# Fitting an antibody to an Achromobacter protein

The surface this antibody covers is mostly loop, with exposed backbone, leucine and threonine side chains, and nearby aspartates. It belongs to a carboxypeptidase regulatory-like domain-containing protein from Achromobacter. All structures and outcomes here are computed predictions, untested by experiment.

Target: MRAALLAAPLLLGGCIPYPAYKTLQPQARATVVDEQSRPLADARVILITSSYPYGRERWRDARRSGEEGVASFENHSEWRAESLMIHGRTIFFWNWCVEKPGYATYRTLLTSSDDFDARPTITLTPGSSQTCDDPGASKDRPPKP

Starting antibody Fv: VH: EVQLVESGGGLVQPGGSLRLSCAASGFTVSGNTMSWVRQAPGKGLEWVATISGSGGDTYYLDSVKGRFTISRDSSKNTLYLQMNSLRAEDTAVYYCAPLSPTSFHYWGQGTLVTVSS VL: DIQMTQSPSSLSASVGDRVTITCKASQNIGTKLAWYQQKPGKAPKTLIYLISSLFTGVPSRFSGSGSGTDFTLTISSLQPEDFATYFCLQTKSYPYTFGQGTKVEIK

Structure prediction before any mutation:
């Protein structure tokens, strides 16, 4: 009992929430082109948001590329309550998935935000298109700007 | 359903050449940083080479610089390792893996390269 | 170059034991530390990345901790499928380097 009381204050210190400013979705702009660098319209461009702990997918935000091949995503950042417990911090990261009929689907596999390209030029290769949709993906809606 | 299939390994004499291939499915090699990692029989893991995602920058272990070339072919969704001037110490199982910035989450089955007289 | 030193090089343990493996970096690597499991004849499998984040499908008995230069992999209750060799990896700077491995064997 006495040793348990000495351990409890340390654990409680990690549970006190604090405000943190978090980027849930970065400002991003993908340009979709073919192998001749010509813009591809009407490609489905998906910005996938995942978070720690566990690296799980949180939501997807989708756009169709326009005549210039461009799909744009707005920044969403907000203050969030966070905890200092081992798994209480939320850390966001992002991935691209781009699909268009007649082209092989483009996918990234990033696990942190460090190397995320917010302004990629994405070249689609002719081939069979596979859906970006994942049956096990989260159905959470993306945050509004 | 990420899959990586290495091929092109085999027995080769010192000074010889081999080209390893890694066919990827479930993701795009040109959009991801891709690496080769090797493991000599009974030994630990050793990073060999990396080609960065969209930029295509290349990085090599010092002992293979000038002899090995990492490259990719986006139309075939395939990563390559051209190995020239092979030495006995290059004998290993070679794995390809995407570097998801801080770790290798997916690995192929490996392909064995044996450099021996 | 950043050297990664694992301790111990091998250990013997029984099912149900708590197992602790350490990895020391020769210089600060921030959060860029991962742990892998490898069974004989198989490719490595990711257990943990960013020091403490469990990869998808990894059982919760695995945990990672540490900071800067000193890192620990813990298996809270060893299971029969956990007898394997474990490696740490730093990805702070090229060349990327693995620890030498820790073999966990049946006692």
């Amino acid at each position: 009992m006495r040793a348990a009381l000495l351990a409890a204050p340390l654990l409680l210190g990690g549970c006190i929430p604090y405000p943190a400013y978090k980027t849930l979705q970065p400002q991003a702009r993908a340009t979709v082109v073919d192998e001749q660098s010509r813009p591809l319209a009407d490609a489905r461009v998906i910005l996938i948001t995942s978070s720690y702990p566990y690296g799980r997918e949180r939501w997807r935000d989708a756009r169709r590329s326009g005549e210039e091949g461009v799909a744009s995503f707005e920044n969403h950042s907000e203050w969030r309550a966070e905890s200092l417990m081992i798994h209480g911090r939320t850390i966001f990261f992002w991935n691209w998935c781009v699909e268009k009929p007649g082209y092989a689907t483009y996918r990234t596999l990033l696990t942190s935000s460090d190397d995320f390209d917010a302004r990629p030029t994405i070249t689609l290769t002719p081939g069979s298109s596979q859906t970006c949709d994942d049956p096990g993906a989260s159905k959470d809606r993306p945050p509004k700007p | 359903e990420v899959q990586l299939v290495e091929s092109g390994g085999g027995l080769v004499q010192p000074g010889g050449s081999l080209r390893l291939s890694c066919a990827a499915s479930g993701f795009t090699v040109s959009g991801n940083t891709m690496s080769w990692v090797r493991q000599a029989p009974g030994k630990g893991l050793e990073w060999v080479a990396t080609i960065s995602g969209s930029g295509g920058d290349t990085y090599y272990l010092d002992s293979v610089k000038g002899r090995f070339t990492i490259s990719r072919d986006s139309s075939k969704n395939t990563l390559y390792l051209q190995m020239n001037s092979l030495r006995a110490e290059d004998t290993a199982v070679y794995y390809c893996a995407p570097l998801s910035p801080t770790s290798f989450h997916y690995w192929g089955q490996g392909t064995l390269v044996t450099v021996s007289s | 170059d950043i050297q990664m030193t694992q301790s111990p090089s091998s250990l013997s343990a029984s099912v149900g034991d708590r197992v602790t493996i350490t990895c020391k970096a020769s210089q600060n690597i921030g959060t860029k530390l991962a742990w892998y499991q490898q069974k004989p004849g198989k490719a490595p499998k990711t257990l943990i990345y960013l020091i403490s984040s469990l990869f998808t499908g990894v059982p919760s008995r695995f945990s990672g901790s540490g900071s800067g230069t000193d890192f620990t992999l813990t298996i809270s209750s060893l299971q029969p499928e956990d007898f394997a060799t474990y490696f740490c990896l730093q990805t702070k700077s090229y060349p990327y380097t693995f620890g030498q491995g820790t073999k966990v064997e049946i006692k």

HC and LC mark the antibody's heavy and light chains; residues without a chain label belong to the target. Numbering is sequential along each chain.

At the start, HC Thr28 and HC Asn32 in CDR-H1 hydrogen-bond to the target's backbone, while HC Phe27 and several neighbors gather around Leu109. LC Lys32 forms a salt bridge with Asp114, and LC Tyr49 meets Tyr52. Each variant is compared with the baseline, the best design so far.

## 1. HC positions 55, 101 and 102

The first variant has lysine in place of HC Gly55, threonine in place of HC Pro101 and glutamine in place of HC Thr102. Of the old residues, only the proline has a steady contact, with Asp115.

Predicted affinity is higher, and this becomes the baseline. HC Thr101 rests against Thr111, HC Gln102 hydrogen-bonds to Asp114, and HC Lys55 finds no lasting partner. Hydrogen bonds also appear from HC Ser54 to Asp117 and LC Ser52 to His87, while LC Tyr49 releases Tyr52. Glutamine's longer reach may help, but no mutation is isolated.

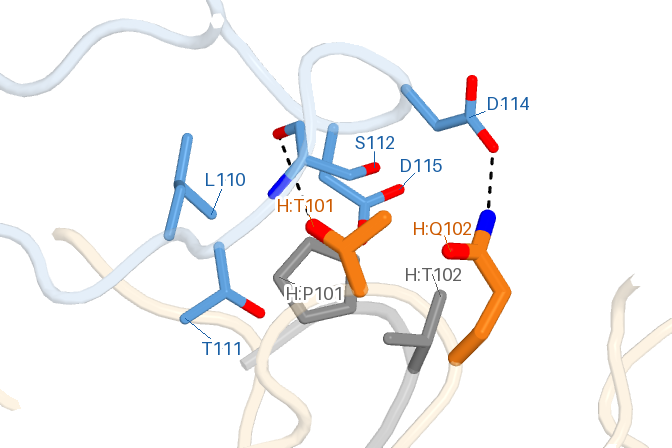
Threonine in place of HC Pro101 and glutamine in place of HC Thr102 near Thr111, Asp114 and Asp115, with old side chains gray, new ones orange and target residues blue. Only one of the repeated predictions is pictured each time, with dashes for its possible hydrogen bonds; the discussion ignores those that don't recur across predictions.

## 2. HC positions 26, 31 and 106

Serine goes in place of HC Gly26, tyrosine in place of HC Gly31 and methionine in place of HC Tyr106. The first glycine grazes Arg107, the second grazes target Tyr106 and Thr108, and the old tyrosine lies against Leu109.

The combination is predicted to be strongly deleterious. No reliable binding arrangement emerges, perhaps because CDR-H1 needs the small size or flexibility of its glycines.

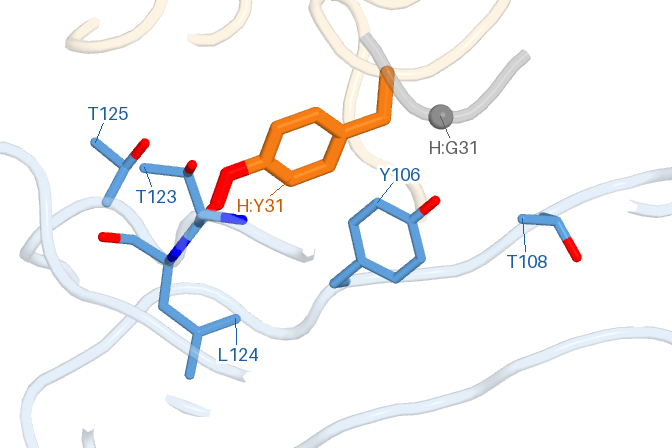
Tyrosine in place of HC Gly31, near target Tyr106, Thr108 and Thr125.

## 3. HC positions 26, 30 and 54

Here arginine stands in place of HC Gly26, threonine in place of HC Ser30 and lysine in place of HC Ser54. The old residues respectively brush Arg107, brush target Tyr106 and hydrogen-bond to Asp117.

Predicted affinity is much lower, and the antibody's placement is uncertain. Repulsion from Arg107 or loss of the serine's hydrogen bond could contribute.

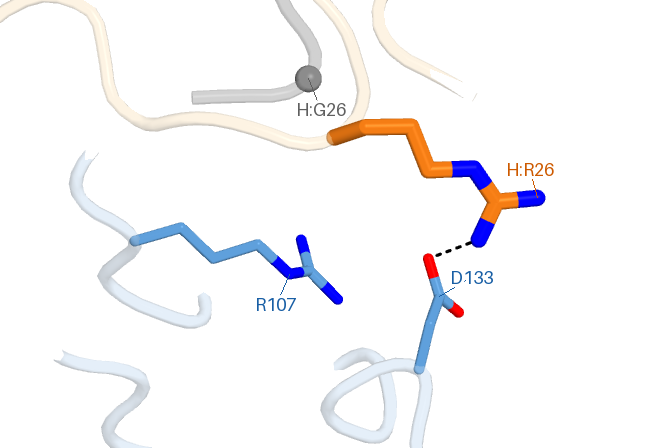
Arginine in place of HC Gly26, with Arg107 and Asp133.

## 4. HC position 100

This variant puts lysine in place of HC Ser100 in CDR-H3. The serine hydrogen-bonds to the backbone of Leu109 and, through its own backbone, to Thr111.

The mutation is predicted to be beneficial and is carried forward. HC Lys100 forms salt bridges with Asp114 and Asp115 and adds a backbone-to-backbone hydrogen bond with Thr111. Elsewhere, HC Ser52 bonds to Asp115, HC Lys55 meets Asp117 and HC Thr101 meets Leu109. A long, positive side chain probably suits this site because it reaches the carboxylates while its backbone stays anchored.

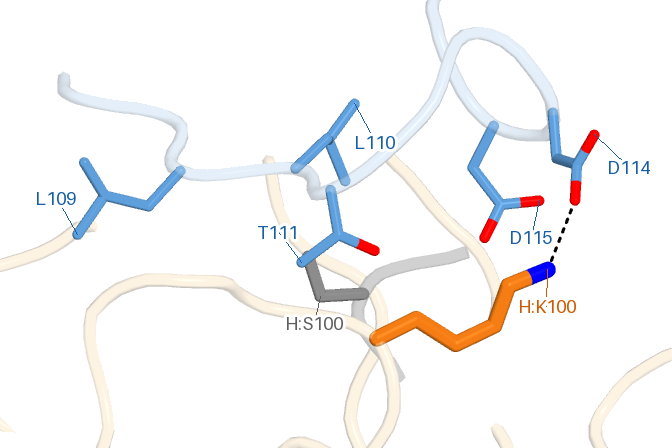
Lysine in place of HC Ser100, beside Thr111, Asp114 and Asp115.

## 5. LC position 51

Threonine goes in place of LC Ile51, which makes no lasting target contact.

Predicted affinity is far lower, with no dependable model of the complex. The contacts do not explain this result.

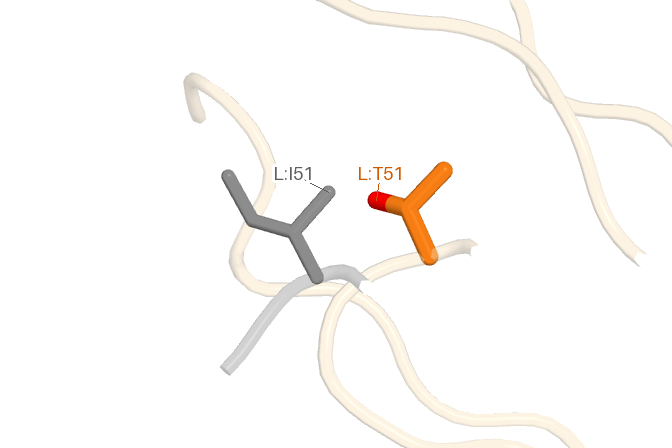
Threonine in place of LC Ile51, with no target residue nearby.

## 6. HC positions 27, 31 and 103

The mutations are leucine in place of HC Phe27, proline in place of HC Gly31 and threonine in place of HC Ser103. The phenylalanine presses on Leu109; the glycine skims target Tyr106, Thr108 and Leu110; the serine has no steady partner.

Together they are predicted to be strongly deleterious, leaving the binding geometry unresolved. Proline may distort CDR-H1, and leucine may cover Leu109 less well.

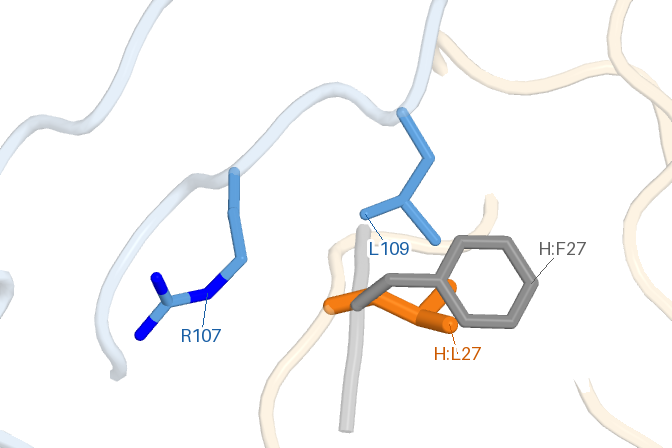
Leucine in place of HC Phe27, near Arg107 and Leu109.

## 7. HC positions 27, 31 and 53

This variant carries tyrosine in place of HC Phe27, aspartate in place of HC Gly31 and threonine in place of HC Gly53. The first two have the contacts just described, and HC Gly53 lightly touches Asp115.

Predicted affinity is much lower, and no convincing complex forms. Side chains added where glycines approach the target may crowd the interface.

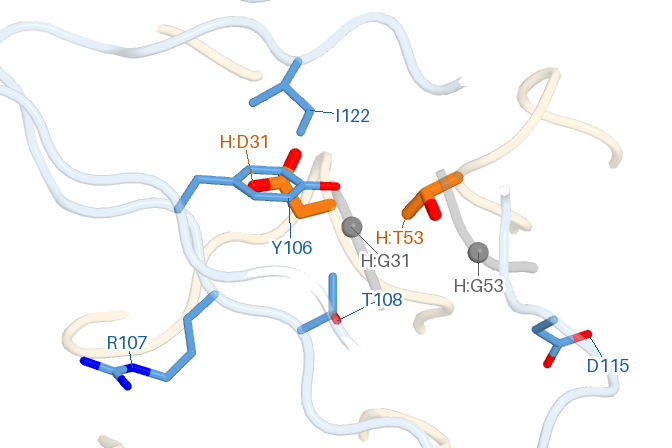
Aspartate in place of HC Gly31 and threonine in place of HC Gly53, overlaid on the baseline pose near target Tyr106, Thr108 and Asp115.

## 8. HC position 34

Valine stands in place of HC Met34, which has no steady contact with the target.

The change is predicted to be highly deleterious, with no trustworthy placement. This position usually points into the antibody core, so a shorter, branched residue may undermine CDR-H1.

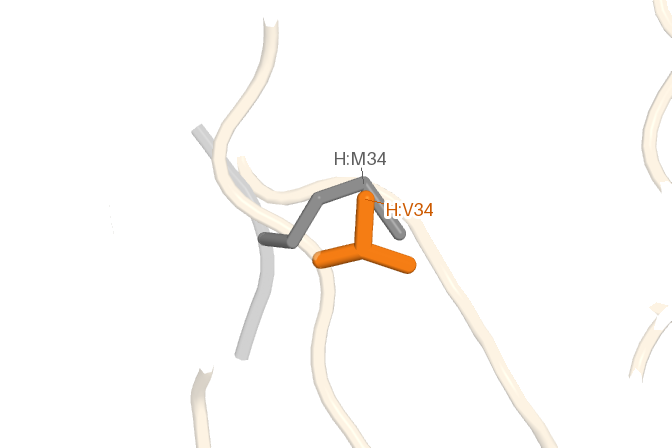
Valine in place of HC Met34, away from the target.

## 9. HC position 28 and LC position 50

Isoleucine goes in place of HC Thr28, and arginine in place of LC Leu50. The threonine hydrogen-bonds to the backbone of Thr105 and Arg107 and leans on target Tyr106; the leucine rests on Tyr52.

The pair gives far lower predicted affinity and an uncertain orientation. Isoleucine lacks threonine's hydroxyl, and arginine brings charge to a hydrophobic contact; either could be responsible.

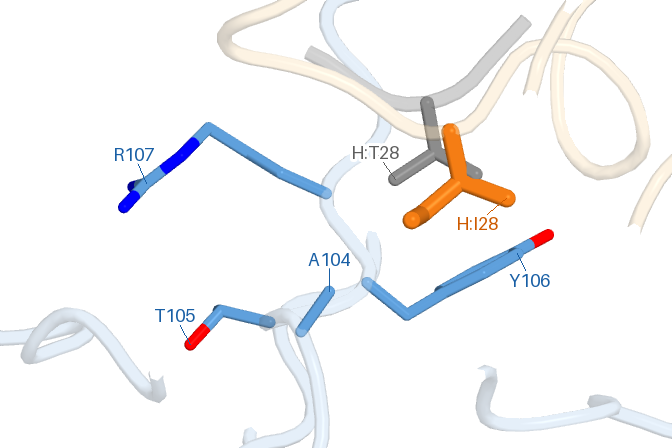
Isoleucine in place of HC Thr28, overlaid on the baseline pose beside target Thr105, Tyr106 and Arg107.

## 10. HC position 99

The mutation is isoleucine in place of HC Leu99, a CDR-H3 residue without a steady target partner.

Predicted affinity is much lower. Isoleucine also stays off the target, but HC Ser52 loses Asp115 and HC Thr101 loses Leu109. Branching nearer the backbone may shift the loop, at least with its present neighbors.

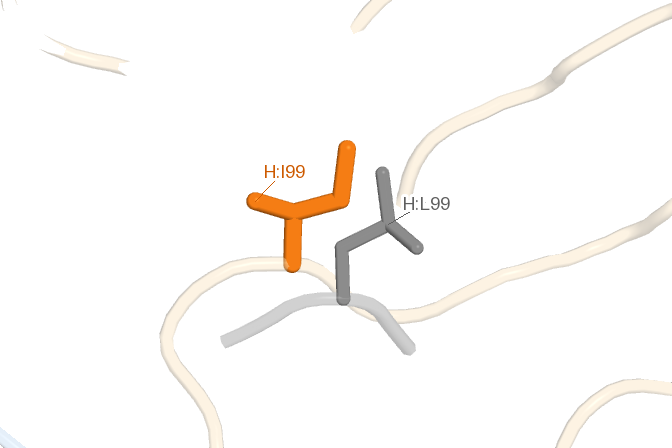
Isoleucine in place of HC Leu99, with no target residue in range.

## 11. LC position 30

Isoleucine goes in place of LC Gly30, which does not engage the target.

This is predicted to be roughly neutral, so the baseline stands. The new side chain gains no contact and presumably has room.

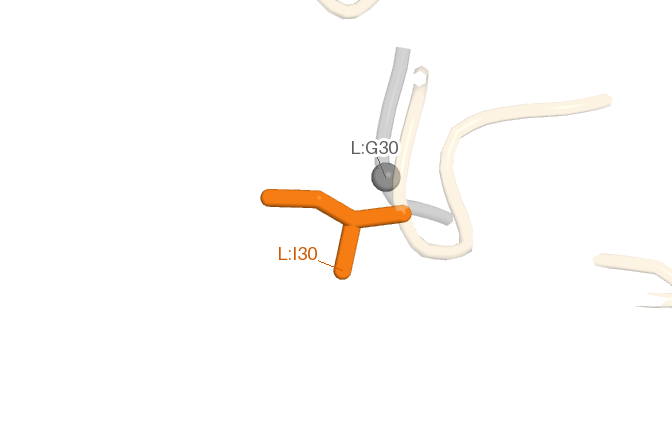
Isoleucine in place of LC Gly30, clear of the target.

## 12. HC positions 52, 101 and 103

This variant has phenylalanine in place of HC Ser52, serine in place of HC Thr101 and asparagine in place of HC Ser103. The first old residue hydrogen-bonds to Asp115, the second touches Leu109, and the third lacks a steady contact.

The set is predicted to be strongly deleterious. Phenylalanine lies against Asp115 without a hydrogen bond, and HC Ser101 only grazes Thr111. HC Lys100 loses its Asp114 salt bridge, HC Gln102 its backbone bond with Leu109, and HC Lys55 its Asp117 contact. A bulky ring may disrupt this polar network.

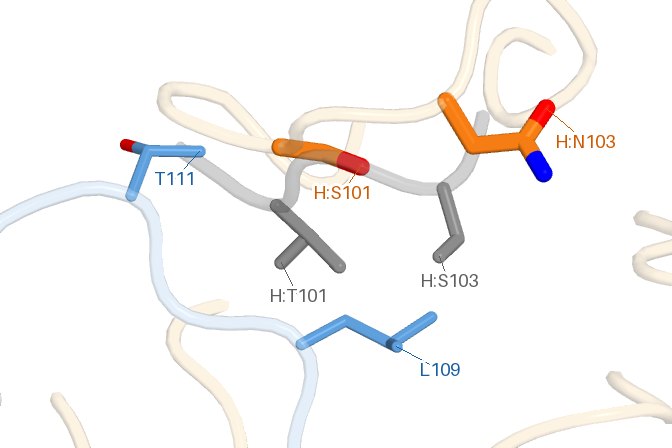
Serine in place of HC Thr101 and asparagine in place of HC Ser103, with Leu109 and Thr111.

## 13. LC position 33

Valine stands in place of LC Leu33, which has no persistent target contact.

Predicted affinity is far lower. Valine makes no contact either, yet HC Lys100 loses its backbone-to-backbone bond with Thr111, HC Lys55 leaves Asp117 and HC Thr101 leaves Leu109. Altered light-chain core packing may displace the heavy-chain loops.

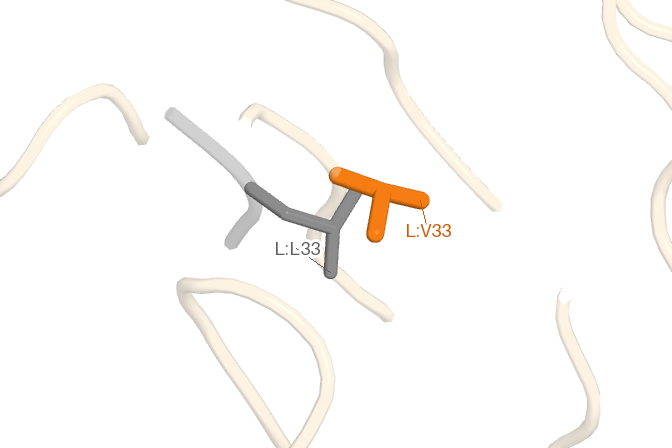
Valine in place of LC Leu33, with no target residue close by.

## 14. HC positions 99 and 104

Isoleucine in place of HC Leu99 now accompanies lysine in place of HC Phe104. Neither old residue steadily touches the target.

Predicted affinity is higher, and both mutations enter the baseline. Neither new residue makes a steady contact that would explain the gain. Only the lysine separates this from variant 10, so it helps when isoleucine is present, possibly by easing loop packing or adding favorable charge. Its effect alone is unknown.

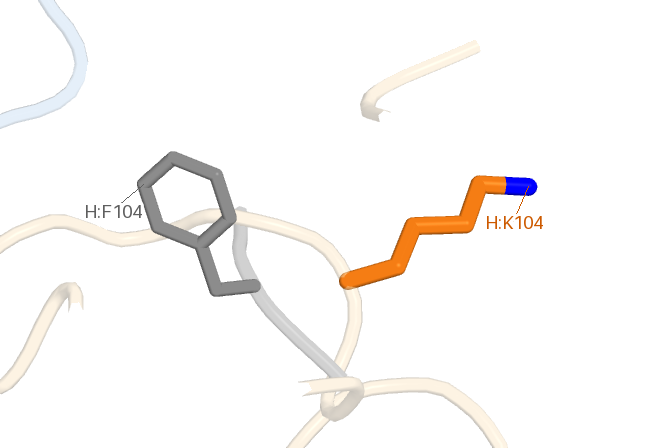
Lysine in place of HC Phe104, away from the target.

## 15. HC position 58 and LC position 55

Lysine goes in place of HC Thr58, and tyrosine in place of LC Phe55. Both positions lack steady target contacts.

Predicted affinity is essentially unchanged, and neither mutation is kept. The new residues likewise find no partner.

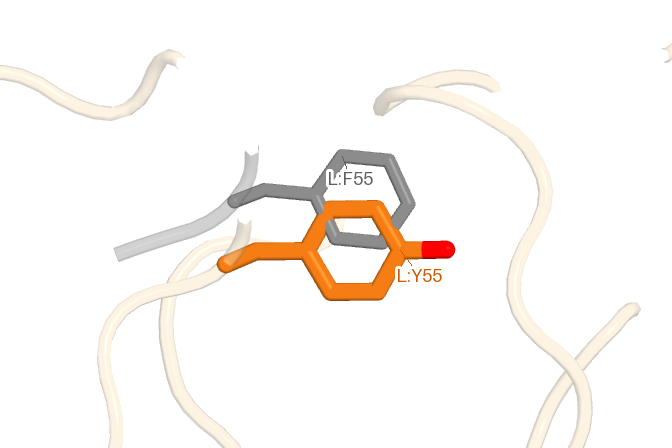
Tyrosine in place of LC Phe55, with no target residue nearby.

## 16. HC position 58

Lysine in place of the noncontacting HC Thr58 now appears alone.

It is predicted to be neutral, leaving the baseline as it is. The lysine again meets nothing on the target, suggesting that the value of positive charge depends on its location.

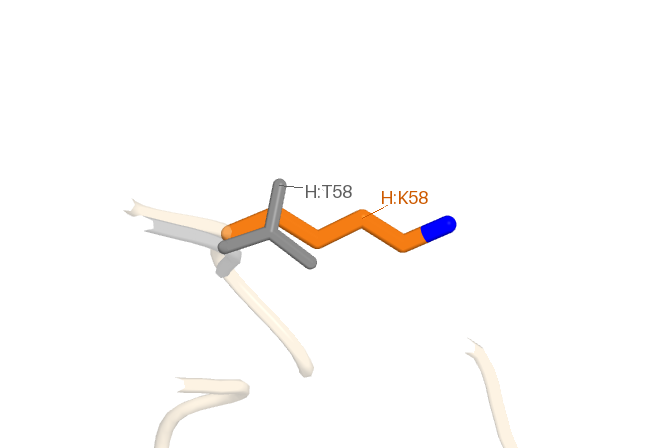
Lysine in place of HC Thr58, clear of the target.

## 17. HC positions 27, 32 and 102

This variant has tryptophan in place of HC Phe27, aspartate in place of HC Asn32 and leucine in place of HC Gln102. The phenylalanine contacts Leu109. The asparagine touches Thr108 and hydrogen-bonds to the backbone of Arg107 and Leu109. The glutamine pairs backbones with Leu109 and lies against it and Thr111.

Predicted affinity is much lower, with no well-defined complex. Aspartate cannot donate hydrogen bonds as asparagine's amide does, a plausible cause, although the other mutations may also matter.

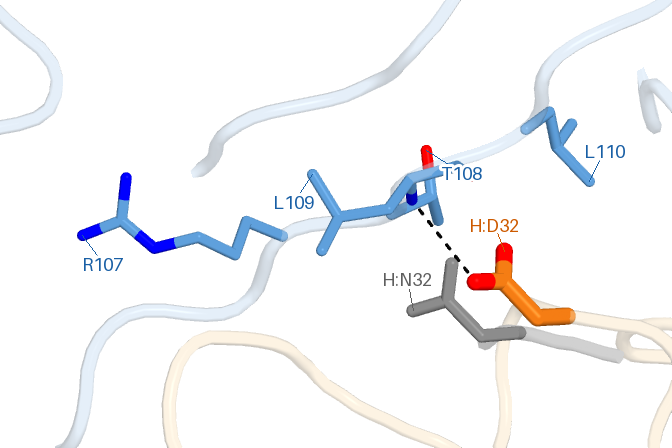
Aspartate in place of HC Asn32, beside Arg107, Thr108 and Leu109.

## What this target wants

Variant 14 is the best overall, with predicted affinity far higher than at the start. Its mutations are all in HC: lysines at 55, 100 and 104, isoleucine at 99, threonine at 101 and glutamine at 102.

Final sequence: VH: EVQLVESGGGLVQPGGSLRLSCAASGFTVSGNTMSWVRQAPGKGLEWVATISGSKGDTYYLDSVKGRFTISRDSSKNTLYLQMNSLRAEDTAVYYCAPIKTQSKHYWGQGTLVTVSS VL: DIQMTQSPSSLSASVGDRVTITCKASQNIGTKLAWYQQKPGKAPKTLIYLISSLFTGVPSRFSGSGSGTDFTLTISSLQPEDFATYFCLQTKSYPYTFGQGTKVEIK

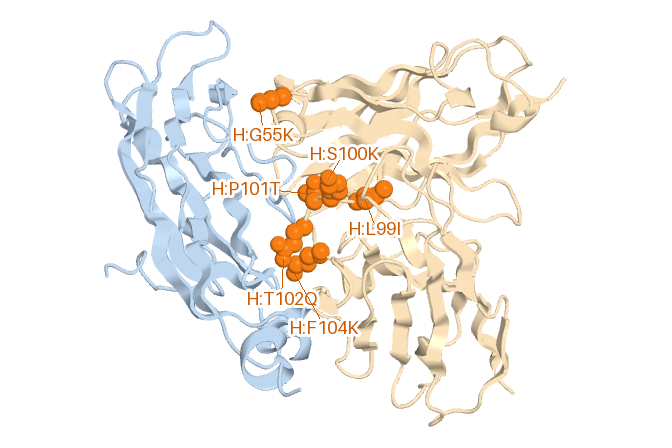
The final complex, with the target pale blue, the antibody pale orange and side chains that differ from the start as orange spheres.

The predictions favor hydrogen bonds along the target's exposed backbone from Arg107 to Thr111, supplied by the small polar HC Thr28 and HC Asn32 and by the CDR-H3 backbone. They also favor cover for Leu109 from aromatic HC Phe27, helped by HC Thr101 and HC Gln102, and hydrophobic packing on Tyr52 from LC Tyr49 and LC Leu50.

At the acidic patch, they favor well-placed lysines and small hydroxyl groups. HC Lys100, the clearest single gain, bridges Asp114 and Asp115, and LC Lys32 also pairs with Asp114. HC Thr33 and HC Ser52 bond to Asp115, and HC Ser54 to Asp117.

The predictions argue against replacing the CDR-H1 glycines or removing polar anchors, though that evidence comes from combined mutations. They also disfavor even modest lone changes at supporting positions HC 34, HC 99, LC 33 and LC 51; isoleucine at HC 99 is favored only alongside HC Lys104.